# Antibody Fv variants against a Chitinophagaceae response regulator

Target, a response regulator from Chitinophagaceae: MAKILILDDDLDLLSIVKSLLKKKGFDVWTFANWQKAWESIKNNKPNLVLLDVFLKGGDGIDVCRKIRSTASTRRMPIIMFSSYPNFAEVAIHEFGADEFIAKPFELNEMVNKIRNVLSVKSLVN

Starting Fv: VH: QVQLQESGPGLVKPSETLSLTCTVSGGSDGVLRYTWIRQPPGKGLEWIGYILKSGTTNYNPSLKSRVTISVDTSKSQFSLKLSSVTAADTAVYYCATEVYSKGSKVIFMDVWGHGTTVTVSS VL: DIQMTQSPSSVSASVGDRVTITCRASQGIYYALAWYQQKPGKAPKLLIYAASKLQSGVPSRFSGSGSGTDFTLTISSLQPEDFATYYCQQTYSTPYTFGQGTKVEIK

Modelled complex:
């Protein structure tokens, strides 16, 4: 069962996404705080991180950079999501995210992108 | 400081290809994308498209079938080709750079070239 | 495509006047909005980015406000060098789109 860590400070969104992904067979860890999420990423090594761009107390792109610049986590699959769709190419091509999801999103779009990223990253390593 | 200068033929015949080059000087630190915009005489501004340093492009759907943007990082240049031109393509063509502001969390166009006039005349 | 509608199309004002230009987006664009000044024969010059952030080197008499769909550029005390056309632009999603422009004429 793939373990998905979600970092977003919108608690209602976290609840909805957690419920959706659990129904689709994922084990889901939710965080609203960057420091707590980072400790979990380092220590528990989720299979994929789902990361909001706009965070209280931080920028999700800086979180993505932190993951990529840390040797033990640099290959971690990352999907970023945001209501600012112009960040898609930035997230992927400049900051190393594996995929991007625009808000609002279709429920099956998120699941399909998660499964695709997990499949691709498994083949490469 | 980034500086941009457009160059290319000022006169193009109908049905031919418009070809412009933008020369980038003063470094490219923080530049996210290289962009083309145009302005027909007495009219507003139209975004044509952009290219990333990686070569990834995004074009205005209204022009996509006729537009090619390319980048040559070894020459510090990016280019625009617009095929099958008509009088409607007569405009001033600008190149610009896009940057991301971490503090404001937005993308914006910070530096513009001087513009070059292209006339399509039969 | 996101349409950007500026108002008014033109304004005639005296030196020292307060000038206000509005820009409305056809859908929410967050604060991904820029304002430009363009003088005849010149390239557009960035004044404001992120709806309200003043670009370096731009006089403090220029200010921007708004978010979502409704945005405003204000010139608090119009100067002779402020004769120009002003454009808003969204960078929320492609294709990027501009307002049709507002011409500011100084008598």
């Amino acid at each position: 069962m793939a373990k998905i860590l979600i970092l977003d400070d919108d608690l209602d969104l976290l609840s909805i996404v957690k419920s959706l992904l659990k129904k689709k067979g994922f084990d889901v860890w939710t965080f609203a705080n960057w420091q707590k999420a980072w400790e979990s990423i380092k220590n528990n090594k989720p299979n994929l991180v789902l990361l909001d761009v706009f965070l209280k107390g931080g920028d999700g792109i800086d979180v993505c950079r932190k993951i990529r610049s840390t040797a033990s986590t640099r290959r971690m699959p990352i999907i970023m999501f945001s209501s600012y769709p112009n960040f898609a190419e930035v997230a992927i091509h400049e900051f190393g995210a594996d995929e991007f999801i625009a808000k609002p999103f279709e429920l099956n779009e998120m699941v399909n992108k998660i499964r695709n990223v997990l499949s691709v990253k498994s083949l490469v390593n | 400081q980034v500086q941009l200068q457009e160059s290319g033929p000022g006169l193009v015949k109908p049905s031919e290809t418009l070809s412009l080059t933008c020369t980038v000087s003063g470094g490219s630190d923080g530049v996210l994308r290289y962009t083309w915009i145009r302005q027909p005489p007495g009219k507003g501004l139209e975004w044509i498209g952009y290219i990333l340093k990686s070569g990834t492009t995004n074009y205005n759907p209204s022009l996509k079938s006729r537009v090619t943007i390319s980048v040559d990082t070894s020459k510090s240049q990016f280019s625009l080709k617009l095929s099958s031109v008509t009088a409607a393509d007569t405009a001033v063509y600008y190149c610009a750079t896009e940057v991301y502001s971490k503090g404001s969390k937005v993308i914006f166009m910070d530096v513009w070239g001087h513009g070059t006039t292209v006339t399509v005349s039969s | 495509d996101i349409q950007m509608t500026q108002s008014p199309s033109s304004v005639s004002a005296s030196v020292g006047d307060r000038v206000t230009i509005t820009c409305r987006a056809s859908q929410g664009i967050y604060y991904a909005l820029a304002w430009y000044q363009q003088k005849p024969g010149k390239a557009p010059k960035l004044l404001i980015y992120a709806a309200s952030k003043l670009q370096s080197g731009v006089p403090s008499r220029f200010s921007g406000s708004g978010s979502g769909t409704d945005f405003t550029l204000t010139i608090s005390s119009l100067q002779p060098e402020d004769f120009a056309t002003y454009y808003c632009q969204q960078t929320y999603s492609t294709p990027y789109t501009f307002g049709q422009g507002t011409k500011v004429e100084i008598k």

Numbering is sequential along each chain. Antibody residues are marked heavy or light, and unmarked residues belong to the target. All structures and binding outcomes here come from computation, not measurement.

The site runs from a loop bearing S83 and Y84 into a helical stretch from P85 to F95, with F54, D59, I61 and D62 alongside. In the starting model, the light chain covers S83 through N86, heavy CDR1 and CDR2 meet E89, V90, H93 and E94, and heavy CDR3 reaches from F87 to F54. Each variant is made from and compared with the reference, the best design so far, which is initially the starting Fv.

## 1. Heavy K105G

The heavy K105G variant is expected to be a stronger binder and becomes the reference. The lysine lies against F54 and D59 and hydrogen-bonds to the G58 backbone, whereas glycine only grazes V53, Y84 and F87. Heavy Y100 gains packing with D59, and light Y30 with Y84, although hydrogen bonds from heavy R33 to N86 and from heavy I107 and light T91 to Y84 disappear. Removing the long side chain may let the loop settle more comfortably against the target.

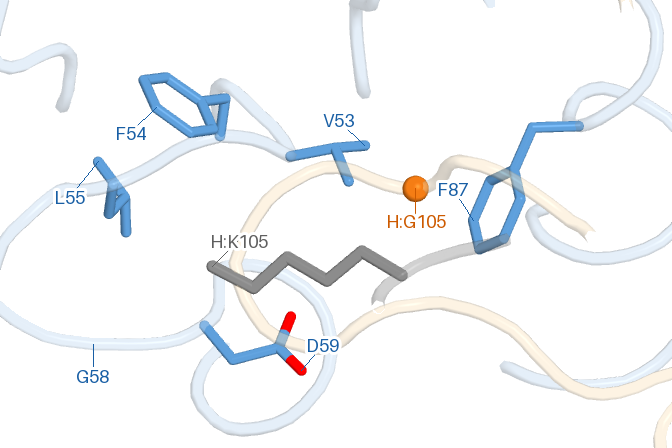
Heavy K105G, with the old side chain in gray, the new residue in orange and target residues including F54, G58 and D59 in blue. Throughout, dashed lines are the polar contacts of just the one model drawn; the description keeps to bonds found in a majority of the models.

## 2. Heavy S104M

Heavy S104M leaves expected binding about the same and is not kept. Serine and methionine both rest against F54, so the larger hydrophobic side chain finds no new partner. Elsewhere, the heavy K53 backbone loses its hydrogen bond to E94.

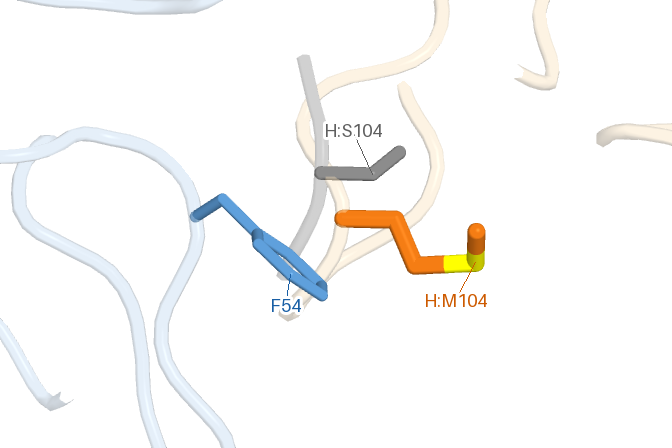
Heavy S104M beside target F54.

## 3. Heavy R33L + T56Q + G103R + G105E

With heavy R33L + T56Q + G103R + G105E, the Fv is expected to be a much weaker binder, and the reference stands. In the reference, heavy R33 forms a salt bridge with E89 and a hydrogen bond to the N86 backbone. Heavy T56 skims E89 and H93, heavy G103 lies near F54 and D59, and heavy G105 near V53, Y84 and F87. The variant cannot be placed reliably on the target. Replacing two glycines with large charged residues could distort heavy CDR3, but no single substitution can be blamed.

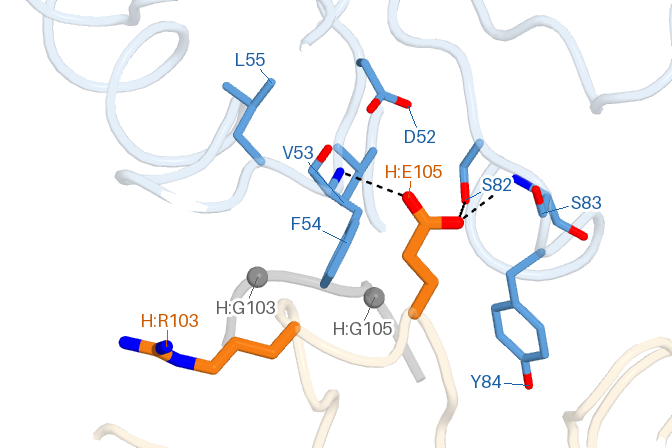
Heavy G103R + G105E with target residues including V53, F54, S83 and Y84.

## 4. Heavy K102R + light S93D

Heavy K102R + light S93D is expected to give a stronger binder, and both substitutions are carried forward. Heavy K102 sits near the like-charged R65, while the arginine forms salt bridges with D59 and D62, an acidic pair suited to its broad guanidinium group. Light S93 only brushes N86, whereas the aspartate packs against P85. Heavy Y100 also gains contact with V53, and hydrogen bonds form from heavy N58 to E89 and between the light Y92 and N86 backbones. The salt bridges are a plausible cause, though neither substitution is tested alone.

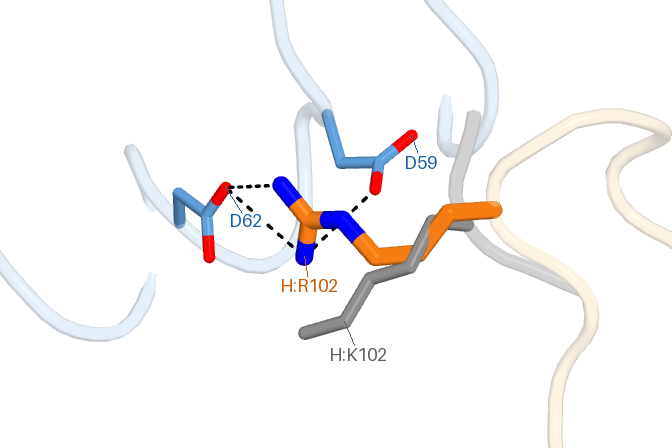
Heavy K102R with target D59 and D62.

## 5. Heavy I107L

Heavy I107L is expected to bind much as the reference does, so isoleucine stays. Leucine preserves the packing against F87 and adds N86, suggesting that either aliphatic shape fits. E94 gains contact with heavy L32 but loses packing with heavy L52 and hydrogen bonds with the heavy K53 and S54 backbones.

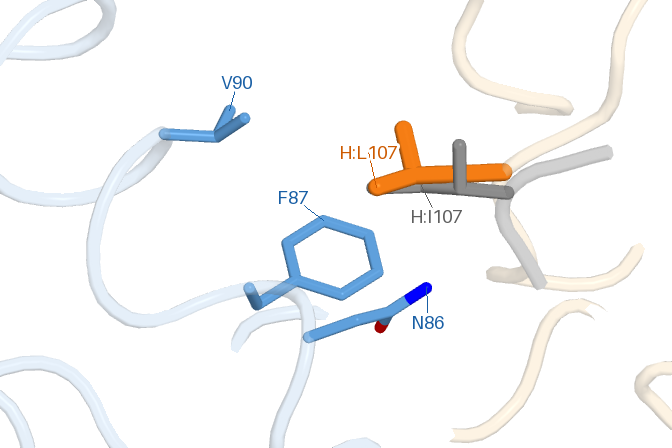
Heavy I107L near target N86, F87 and V90.

## 6. Heavy L32Y

The heavy L32Y variant is expected to be a far weaker binder and is set aside. Leucine sits against the hydrophobic pair V90 and F95. Tyrosine keeps both contacts, adds E94 and hydrogen-bonds to R65, but heavy L52 leaves V90 and the heavy K53 and S54 backbones release E94. The larger ring may fit this patch poorly. However, variant 5 loses the same hydrogen bonds without penalty, so the contacts do not fully explain the size of the drop.

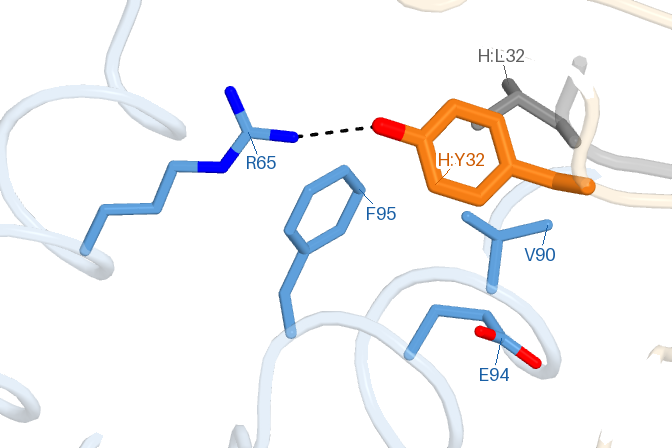
Heavy L32Y among target R65, V90, E94 and F95.

## 7. Light Y31R + D93Q

Light Y31R + D93Q makes no appreciable difference to expected binding, and neither substitution is retained. Light position 31 bonds to Y84 through its backbone, which arginine does as well as tyrosine. Glutamine at light position 93 trades packing against P85 for a glancing contact with N86, and the backbone bond between light Y92 and N86 is lost. This tolerance hints that the aspartate matters less than heavy R102 in variant 4.

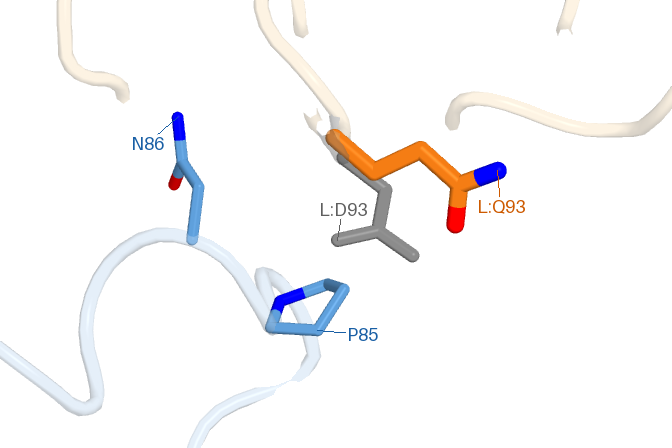
Light D93Q beside target P85 and N86.

## 8. Heavy G105W

Heavy G105W is expected to make the Fv a much weaker binder, so glycine remains. Glycine lies just within reach of F54 and Y84, and with tryptophan no dependable binding arrangement emerges. Together with the lysine and glutamate results, this suggests that the loop has little room here or needs glycine's backbone flexibility.

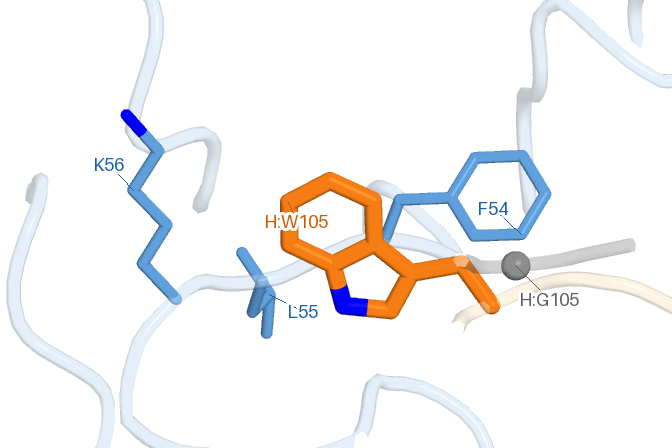
Heavy G105W with target F54, L55 and K56.

## 9. Light Y96R

With light Y96R, a weaker binder is expected, and the reference is unchanged. Tyrosine hydrogen-bonds to N86, which arginine scarcely contacts. The salt bridge from heavy R33 to E89 and the bond from the light Y31 backbone to Y84 also disappear. One possible cost is a positive charge placed in the interface without an acidic partner.

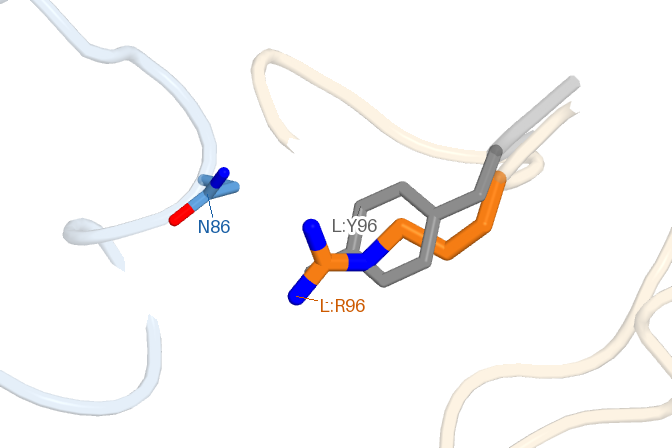
Light Y96R beside target N86.

## 10. Light Y96P

Light Y96P is expected to be about as strong a binder as the reference and is not adopted. Proline makes no persistent target contact, giving up the N86 hydrogen bond, and the same heavy R33 and light Y31 interactions vanish as in variant 9. Those losses alone therefore seem not to explain that variant's decline, which points instead to arginine's charge or shape.

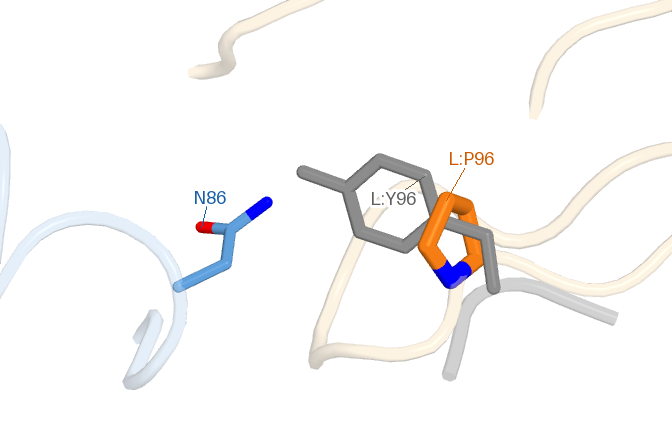
Light Y96P beside target N86.

## 11. Heavy L32R + light Y31V

Heavy L32R + light Y31V yields what is expected to be a far weaker binder, and both are dropped. The reference packs heavy L32 against V90 and F95 and bonds the light Y31 backbone to Y84, but the variant's placement is too uncertain to assign contacts. A charge on the hydrophobic patch is the likelier cause, given variants 6 and 7, although the valine may contribute.

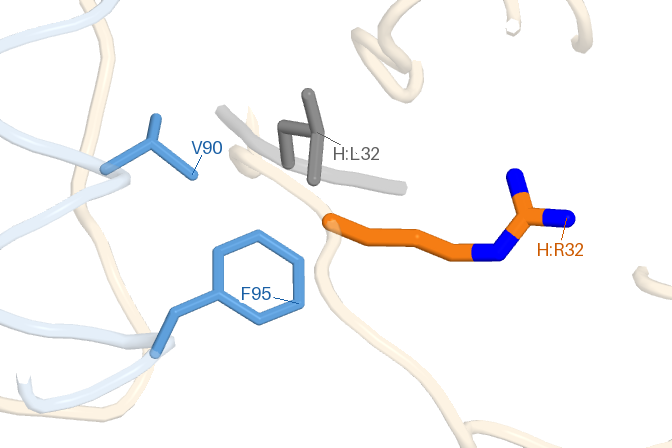
Heavy L32R with target V90 and F95.

## 12. Heavy Y50L + K53D

The heavy Y50L + K53D variant is expected to be a much weaker binder and is not carried forward. In the reference, heavy Y50 both packs against and hydrogen-bonds to E89, and the heavy K53 backbone bonds to E94. The variant has no well-defined position on the target. Leucine lacks the tyrosine hydroxyl, and aspartate brings negative charge toward an acidic helix face, so either or both could be responsible.

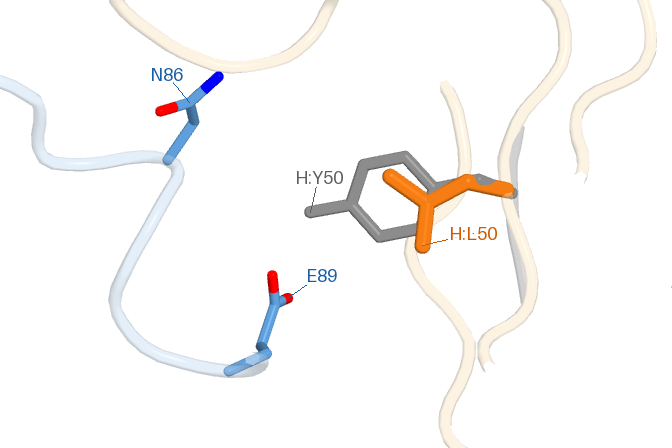
Heavy Y50L with target N86 and E89, the variant superimposed on the reference pose.

## 13. Heavy R33L + T56F + G103T + M109I

Heavy R33L + T56F + G103T + M109I is expected to be a stronger binder and becomes the reference. Phenylalanine at heavy position 56 extends threonine's packing against H93 to include E89. Heavy L33 gives up arginine's bonds to E89 and N86 and only skims V90. Heavy T103 grazes F54 as glycine does, and neither residue at heavy position 109 makes lasting target contact. Light Y96 gains packing with N86, while heavy Y50 and L52 lose theirs with E89.

The aromatic ring may compensate by covering more of the helix, but the credit cannot be divided. Heavy R33L also occurs in variant 3, so it is unlikely to explain that decline by itself.

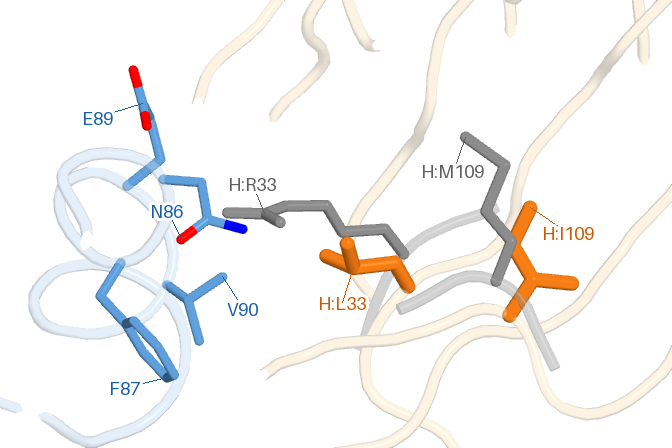
Heavy R33L + M109I with target N86, F87, E89 and V90.

## 14. Heavy L32Y

On the updated reference, heavy L32Y is expected to give a weaker binder, and leucine is kept. Leucine's packing against V90 and F95 is lost, and this time tyrosine holds no stable target contact. A decline in two backgrounds supports the inference that the patch suits the smaller aliphatic side chain.

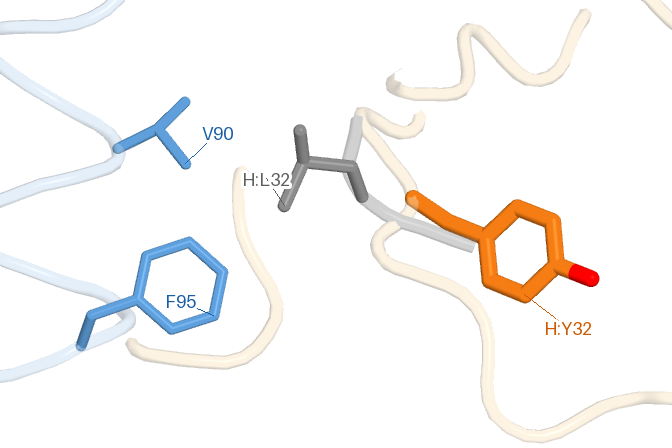
Heavy L32Y with target V90 and F95.

## Final design and target preferences

The best design is variant 13, which is expected to be a much stronger binder than the starting Fv and has a confidently modelled interface. It carries heavy R33L + T56F + K102R + G103T + K105G + M109I and light S93D.

Final Fv: VH: QVQLQESGPGLVKPSETLSLTCTVSGGSDGVLLYTWIRQPPGKGLEWIGYILKSGFTNYNPSLKSRVTISVDTSKSQFSLKLSSVTAADTAVYYCATEVYSRTSGVIFIDVWGHGTTVTVSS VL: DIQMTQSPSSVSASVGDRVTITCRASQGIYYALAWYQQKPGKAPKLLIYAASKLQSGVPSRFSGSGSGTDFTLTISSLQPEDFATYYCQQTYDTPYTFGQGTKVEIK

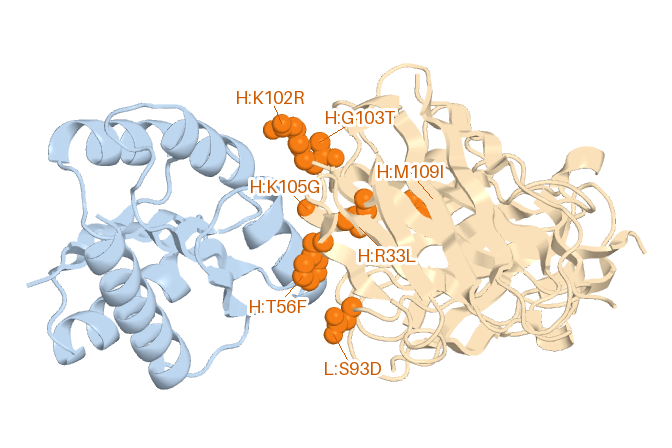
The final complex, with the target in pale blue, the Fv in pale orange and side chains that differ from the start as orange spheres.

The predictions favor hydrophobic coverage of the helical surface: leucine at heavy position 32 against V90 and F95, and isoleucine or leucine at heavy position 107 against F87. In the final model, heavy L52, F56 and Y100 extend this coverage, while heavy K53 and S54 hydrogen-bond to E94. Heavy CDR3 does best with glycine at position 105 and, probably, arginine at position 102 facing D59 and D62. Light Y30, A32 and Y92 surround Y84, and the light T91 and Y92 backbones hold N86, whereas light positions 31 and 93 and heavy position 104 tolerate some change.

The predictions disfavor tyrosine at heavy position 32, bulk at heavy position 105 and arginine at light position 96. Less directly, they argue against arginine at heavy position 32 and against removing heavy Y50 while placing an acid near E94.